# Nanobody Variants Against a TfoX C-Terminal Domain

The target was a TfoX C-terminal domain-containing protein from Alphaproteobacteria.

Target sequence: MIIQEAASKDHQMPDNSILSMRNLGPVMAAQLADIGILTRADLQAVGAVEAFHRLRITQGRHINRTALHAMFAALVDCDWRALPTEIKAKLDREAGLETRRRR

Starting nanobody, numbered sequentially rather than by an antibody scheme: QWQLVESGGGLVQAGGSLRLSCTASGFTFSIPLMGWYRQTAGNEREWVAFIASKGITIYADSVKGRFTISRDNAKNTVYLQMNSLKPEDTAVYYCAAFPSGPGSEAHWGQGTPVTVSS

Modelled complex:
């Protein structure tokens, strides 16, 4: 039954809501809700890279690597600006954002 | 004042195992992300593994399946179990902590040398 998802979102700011997460604001929370991601557990199950791909489908190219990094940083409870460069590079590669500059 | 204390480095033969430990102390809040880097002479520092306070782990491809990172949140201690060691794993291993506070900078341990002989 989907009632608990909708009801919880409308009346509460539970500890597991997207808005309770670091780095994620009301705009991002609304965009994630449009693709069915309502809670921290939802985002963790989908993962930042897959969520990024889905957001690009619904929102277009405006969704950039900053959104990707912010979602991952939210999952690990870290400021996205403080994520290690190596993690950002791994996320970019997995998302297909990194150009192949090794040639 | 933050302090990272590493232990467990040393000399080991190829195929052997070592367990590194790193304890973070002197902080007033949780450390959301901790991990290990390593560096060989003349090369850039290479990340090895990260672990989040909520249990998410991330491994470099070169160590996946051989190294295991774990964490005891009550002690703010991170462990790196290194199995099936190869001479290529020879490096100085650095513990790193990534706090969540404003203006956060990574904190580094002094490094613990690991030598894997053939």

Every structure and outcome here reflects a computational prediction of the interface, not a laboratory measurement.

## CDR1 and CDR2

Round 1 made two edits to the starting nanobody, Pro32Ile in CDR1 and Phe50Glu in CDR2. Pro32 had rested on target Cys78, and Phe50 on target Pro84 and Ile87. The pair was predicted to be deleterious. The variant could not be placed confidently on the target. Putting a charge against nonpolar side chains was a plausible cost, but the two effects could not be separated.

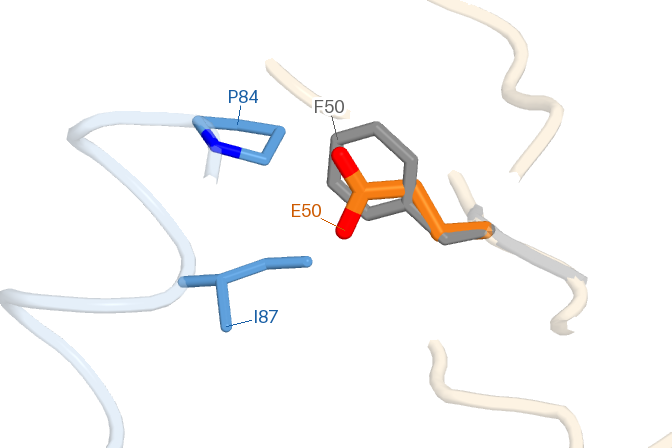
Phe50Glu laid onto the earlier pose near target Pro84 and Ile87, with the old side chain gray, the new one orange and target residues blue. Here and below, any dashes link polar atoms that lie close in one sampled model; a bond that most other predictions lack is treated as absent in the text.

Round 2 tried Ile56Ser in CDR2, where the isoleucine had packed against the target's helical residues Gln44, Leu75 and Val76. The variant was expected to be a weaker binder. No reliable pose emerged, and serine was probably too small and polar to cover this largely hydrophobic patch.

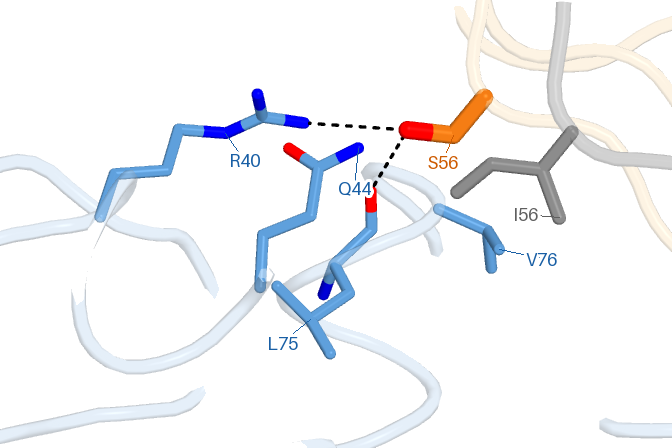
Ile56Ser beside target Arg40, Gln44, Leu75 and Val76.

In round 3, Pro32Ala alone replaced the proline that touched target Cys78. It was predicted to be deleterious, so the starting design remained the current lead. The binding mode became uncertain. Proline restricts the backbone, and its loss here and in round 1 may have loosened CDR1.

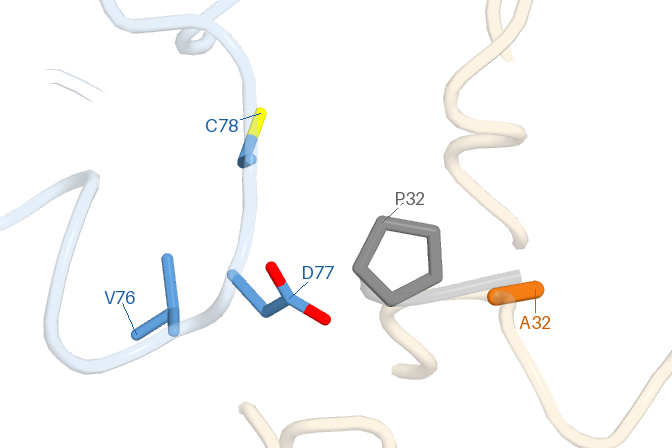
Pro32Ala near target Val76, Asp77 and Cys78.

## CDR2 and CDR3

Round 4 combined Ile58Leu in CDR2 with Phe98Leu in CDR3. Ile58 had contacted target Phe72, Ile87 and Lys90, while Phe98 had lain against target Pro84. The combination was predicted to be beneficial, and both edits entered the current lead.

Leu58 kept the contacts with target Ile87 and Lys90. Leu98 only grazed target Pro84, and binder Leu33 lost its contact there, but binder Ser100 gained a hydrogen bond between its backbone and that of target Asp79. The smaller residue at position 98 may have let CDR3 settle against this target loop, although neither edit was tested alone.

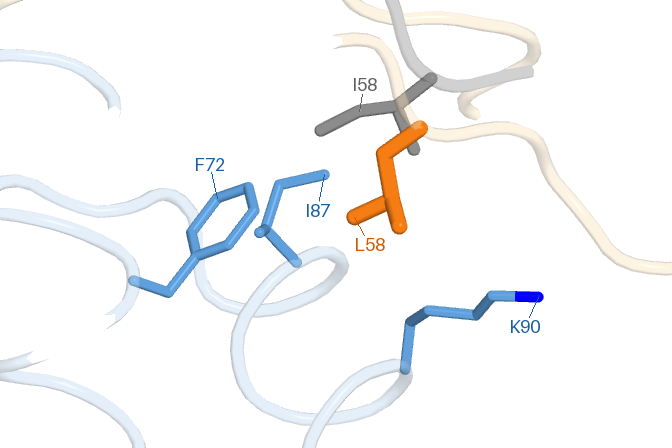
Ile58Leu with target Phe72, Ile87 and Lys90.

Round 5 introduced Ile56Tyr. In the current lead, Ile56 touched target Phe72 as well as Gln44, Leu75 and Val76. A much weaker binder was expected from this edit. The variant had no dependable pose, suggesting that the long aromatic side chain did not fit the space isoleucine had filled.

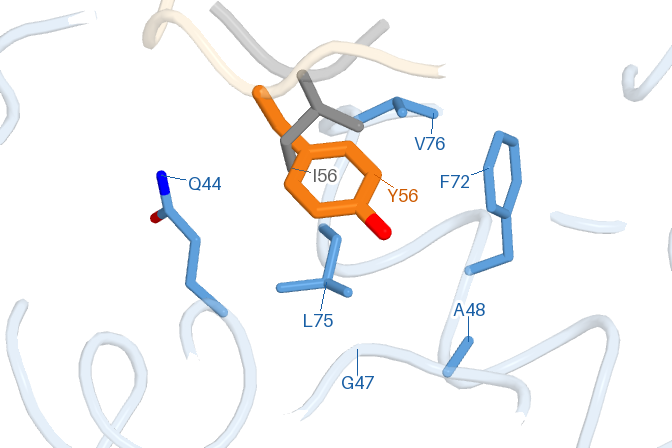
Ile56Tyr among target Gln44, Phe72, Leu75 and Val76.

Round 6 paired Ala52Phe in CDR2 with Gly101Trp in CDR3. Ala52 had sat against target Val76, and Gly101 had brushed target Asp79 and Ala82. Together the edits were predicted to be deleterious. The modelled complex was uncertain, and either large ring might have crowded a place where the chains approached closely.

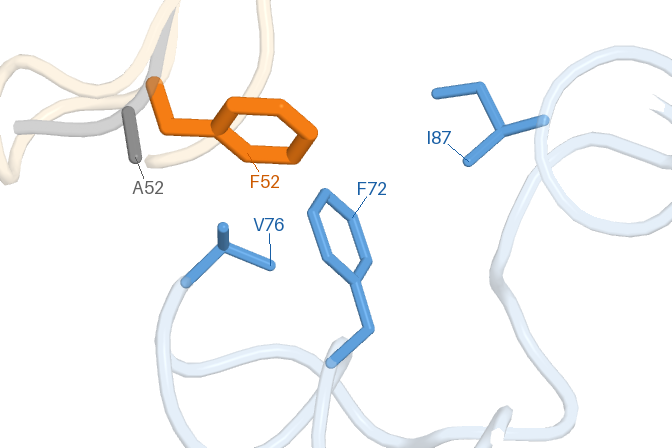
Ala52Phe facing target Phe72, Val76 and Ile87.

## CDR2 and the target helices

Round 7 tested Lys54Asn. The lysine had pressed against target Arg40, bringing two positive charges together. This edit was predicted to be beneficial and was carried forward. Asn54 formed a hydrogen bond to the backbone of target Leu75, and binder Phe50 gained contact with target Val76. The likely advantage was the exchange of charge repulsion for a short, neutral hydrogen-bonding group.

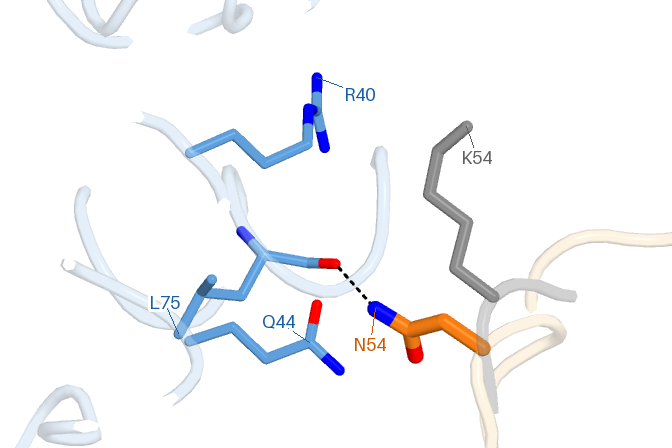
Lys54Asn near target Arg40, Gln44 and Leu75.

Round 8 made the edit Ile56Leu, at the side chain lying against target Gln44, Phe72, Leu75 and Val76. It was predicted to be strongly deleterious. Leu56 lost Phe72 while keeping the other partners. Binder Phe50 traded target Phe72 and Val76 for Pro84, and binder Leu33 left target Cys78. Leucine and isoleucine differ only in their branching, so this result, with those for serine and tyrosine, suggested that the site selected for shape as well as hydrophobicity.

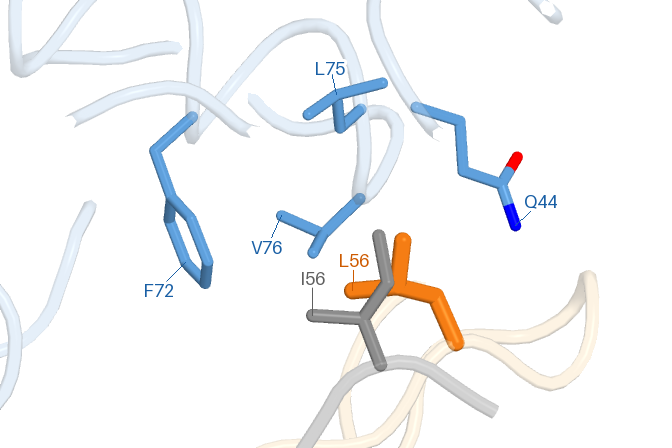
Ile56Leu with target Gln44, Phe72, Leu75 and Val76.

In round 9, Leu58Gln replaced a leucine that now touched target Ile87, Lys90 and Leu91. The variant was expected to be a far weaker binder. Gln58 retained only Ile87, and target Lys90 also lost its packing with binder Trp47 and its hydrogen bond to the backbone of binder Tyr59. A polar amide probably suited this helix face poorly, since even lysine offers a nonpolar stem for packing.

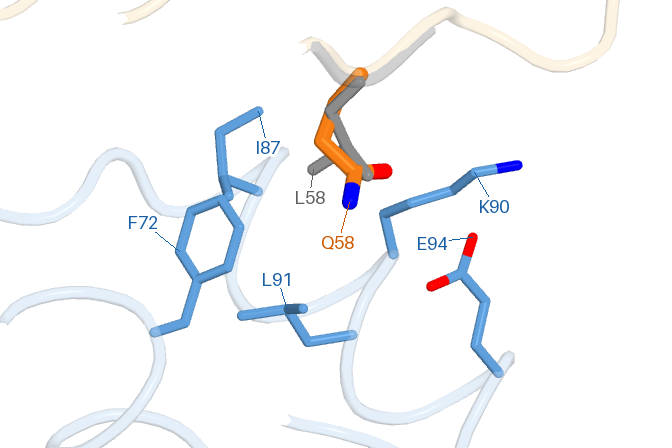
Leu58Gln beside target Ile87, Lys90 and Leu91.

Round 10 applied Leu58Gly to the same contact with target Ile87, Lys90 and Leu91. This too was predicted to be strongly deleterious. No trustworthy pose remained, presumably because glycine left the helix face uncovered and made the backbone more flexible.

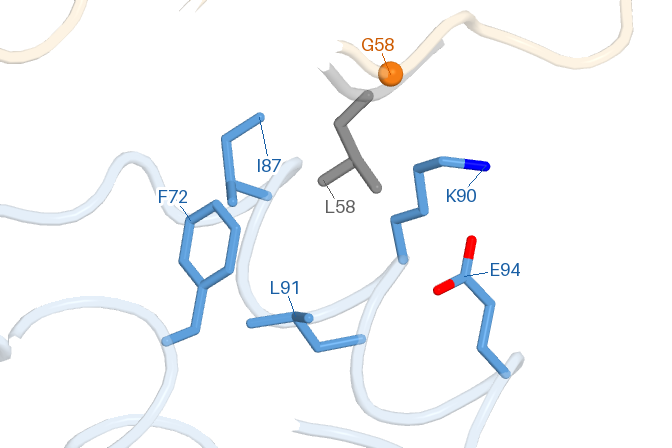
Leu58Gly near target Phe72, Ile87, Lys90 and Leu91.

Round 11 moved to the neighboring residue with Tyr59Pro. The backbone of Tyr59 had formed a hydrogen bond to target Lys90. The result was expected to be a weaker binder than the current lead. Pro59 kept that bond, so the contacts did not explain the decline. Proline may have strained the nanobody's own strand.

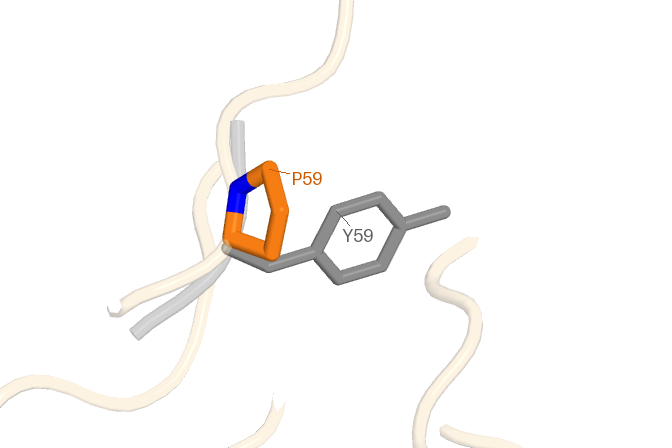
Tyr59Pro, with no target residue close enough to be drawn.

## CDR3 and CDR2 across the target's loops and helices

Round 12 tried Ser100Gly in CDR3. The serine's backbone had made hydrogen bonds to target Arg22 and to the backbone of target Asp79. The edit was predicted to be neutral and was not kept. Gly100 preserved only the Asp79 bond, while binder Phe50 shifted from target Phe72 and Val76 to Pro84. A bond between backbones needs no particular side chain, which may explain the tolerance.

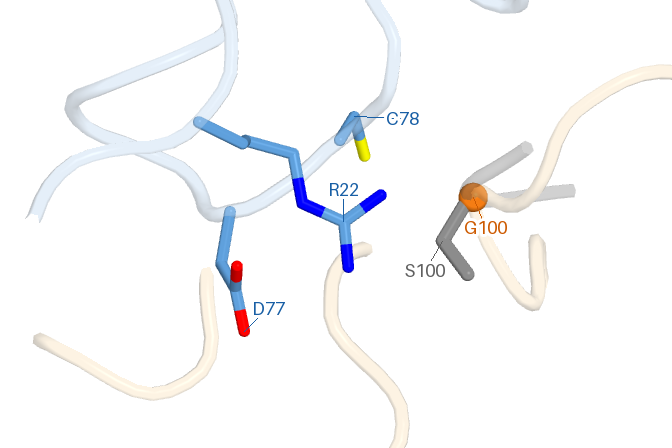
Ser100Gly near target Arg22, Asp77 and Cys78.

Round 13 introduced Phe50Leu in CDR2, where the ring had contacted target Phe72, Val76 and Ile87. The variant was expected to be a stronger binder and became the current lead.

Leu50 touched only Ile87. Binder Leu33 lost target Cys78, binder Leu58 lost target Ile87, and binder Asp61 came near the similarly charged target Glu94. These changes did not account for the gain. Leucine may have fitted more easily than phenylalanine while preserving the nonpolar character that glutamate lacked in round 1.

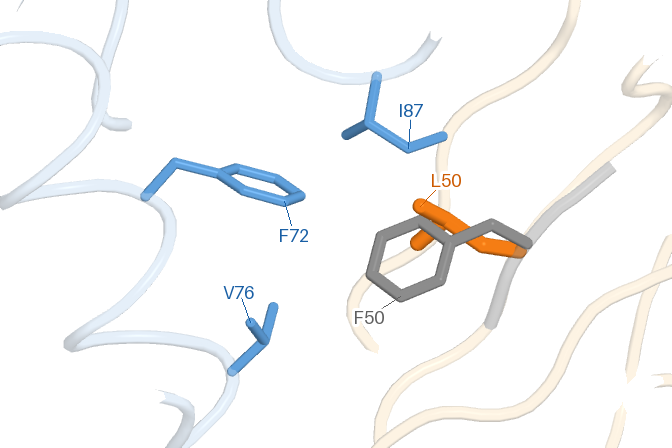
Phe50Leu facing target Phe72, Val76 and Ile87.

Round 14 tested Ser100Lys. Besides its backbone bonds to target Arg22 and Asp79, Ser100 now leaned on target Cys78. This edit was predicted to be neutral, leaving the current lead unchanged. Lys100 kept only the Asp79 bond. Binder Asn54 gained a hydrogen bond to target Gln44, and binder Tyr37 lost its packing against target Glu86. As with glycine, the backbone pairing seemed to matter more than the side chain.

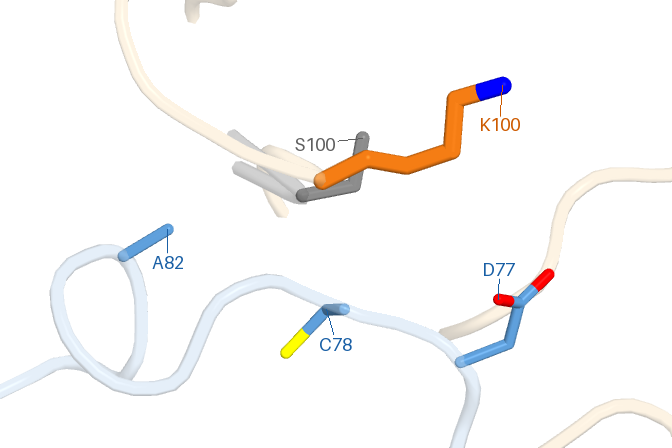
Ser100Lys beside target Asp77, Cys78 and Ala82.

Round 15 combined Leu58Tyr with Pro102Glu in CDR3. Leu58 had rested on target Lys90 and Leu91, and Pro102 on target Asp79. The pair was predicted to be strongly deleterious, and no pose could be assigned with confidence. Tyrosine may have been too bulky, or glutamate may have been repelled by Asp79, but neither cause was isolated.

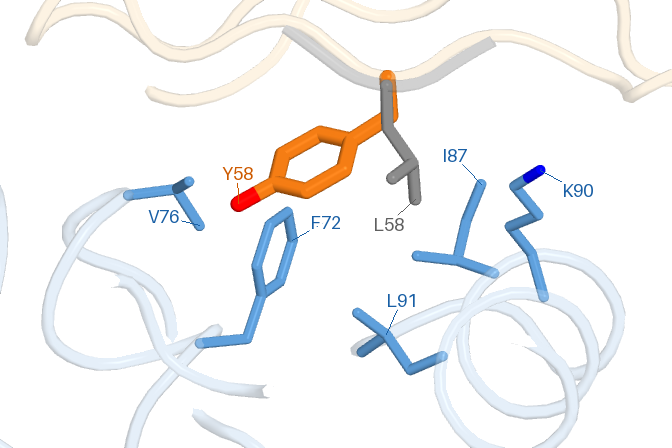
Leu58Tyr laid onto the earlier pose near target Phe72, Ile87, Lys90 and Leu91.

## Along CDR3

In round 16, Pro99Met replaced a proline in light contact with target Cys78 and Ala82. A weaker binder was expected. Met99 found no consistent partner, and binder Ser100 lost its backbone bonds to both target Arg22 and Asp79. The proline probably worked indirectly, holding its neighbor in position.

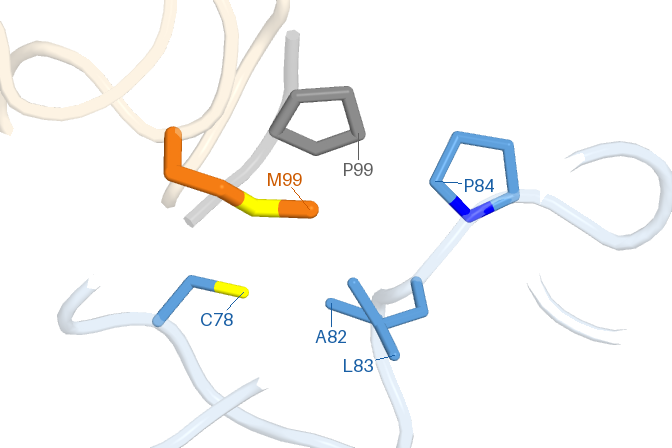
Pro99Met near target Cys78, Ala82, Leu83 and Pro84.

Round 17 made the edit Gly103Ser, at a residue with no persistent target contact. It was predicted to be neutral and was not retained. Serine likewise found no partner, consistent with a position outside the interface.

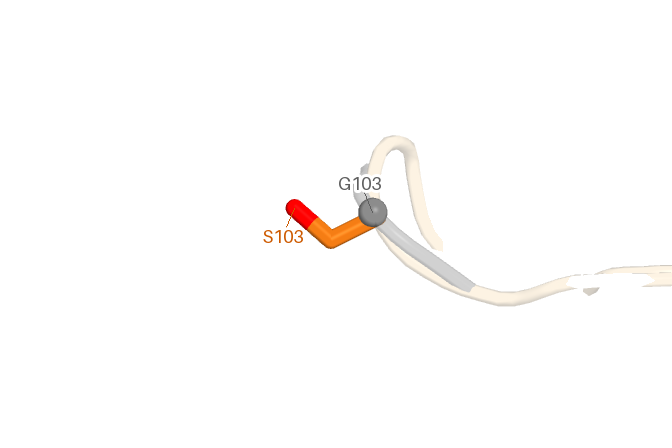
Gly103Ser, with no target residue near enough to be shown.

## The complete interface

The best design was the one from round 13, carrying Phe50Leu, Lys54Asn, Ile58Leu and Phe98Leu. It was expected to be a much stronger binder than the starting nanobody, and its interface was modelled with confidence.

Final sequence: QWQLVESGGGLVQAGGSLRLSCTASGFTFSIPLMGWYRQTAGNEREWVALIASNGITLYADSVKGRFTISRDNAKNTVYLQMNSLKPEDTAVYYCAALPSGPGSEAHWGQGTPVTVSS

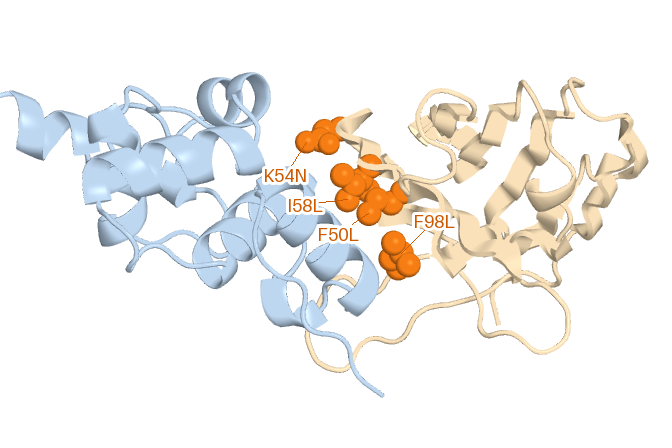
The final complex, with the target pale blue, the binder pale orange and side chains that differ from the start as orange spheres.

The predictions favored closely fitted aliphatic side chains in CDR2 against the target helices. Binder position 56 did best with isoleucine against target Gln44, Phe72, Leu75 and Val76, and even leucine was a poor substitute. Leucine suited position 58, against target Lys90 and Leu91, and position 50, against target Ile87. At position 54, a neutral hydrogen-bonding residue was preferred to a positive charge near target Arg40.

In CDR3, the predictions favored preserving the backbone bond from position 100 to target Asp79, apparently supported by binder Pro99. Positions 100 and 103 tolerated the replacements tried. The framework also contributed, though it was never varied: binder Tyr37 hydrogen-bonded to target Glu86, binder Trp47 covered target Glu86, Ile87 and Lys90, and binder Asp61 formed salt bridges with target Lys90 and Arg93.

The predictions disfavored polar or very small residues at binder positions 56 and 58, tyrosine at 56, removal of Pro32 or Pro99, and proline at 59. Aromatic rings at 52, 58 or 101 and glutamate at 50 or 102 also looked unfavorable, with less certainty because each was tried only alongside another edit.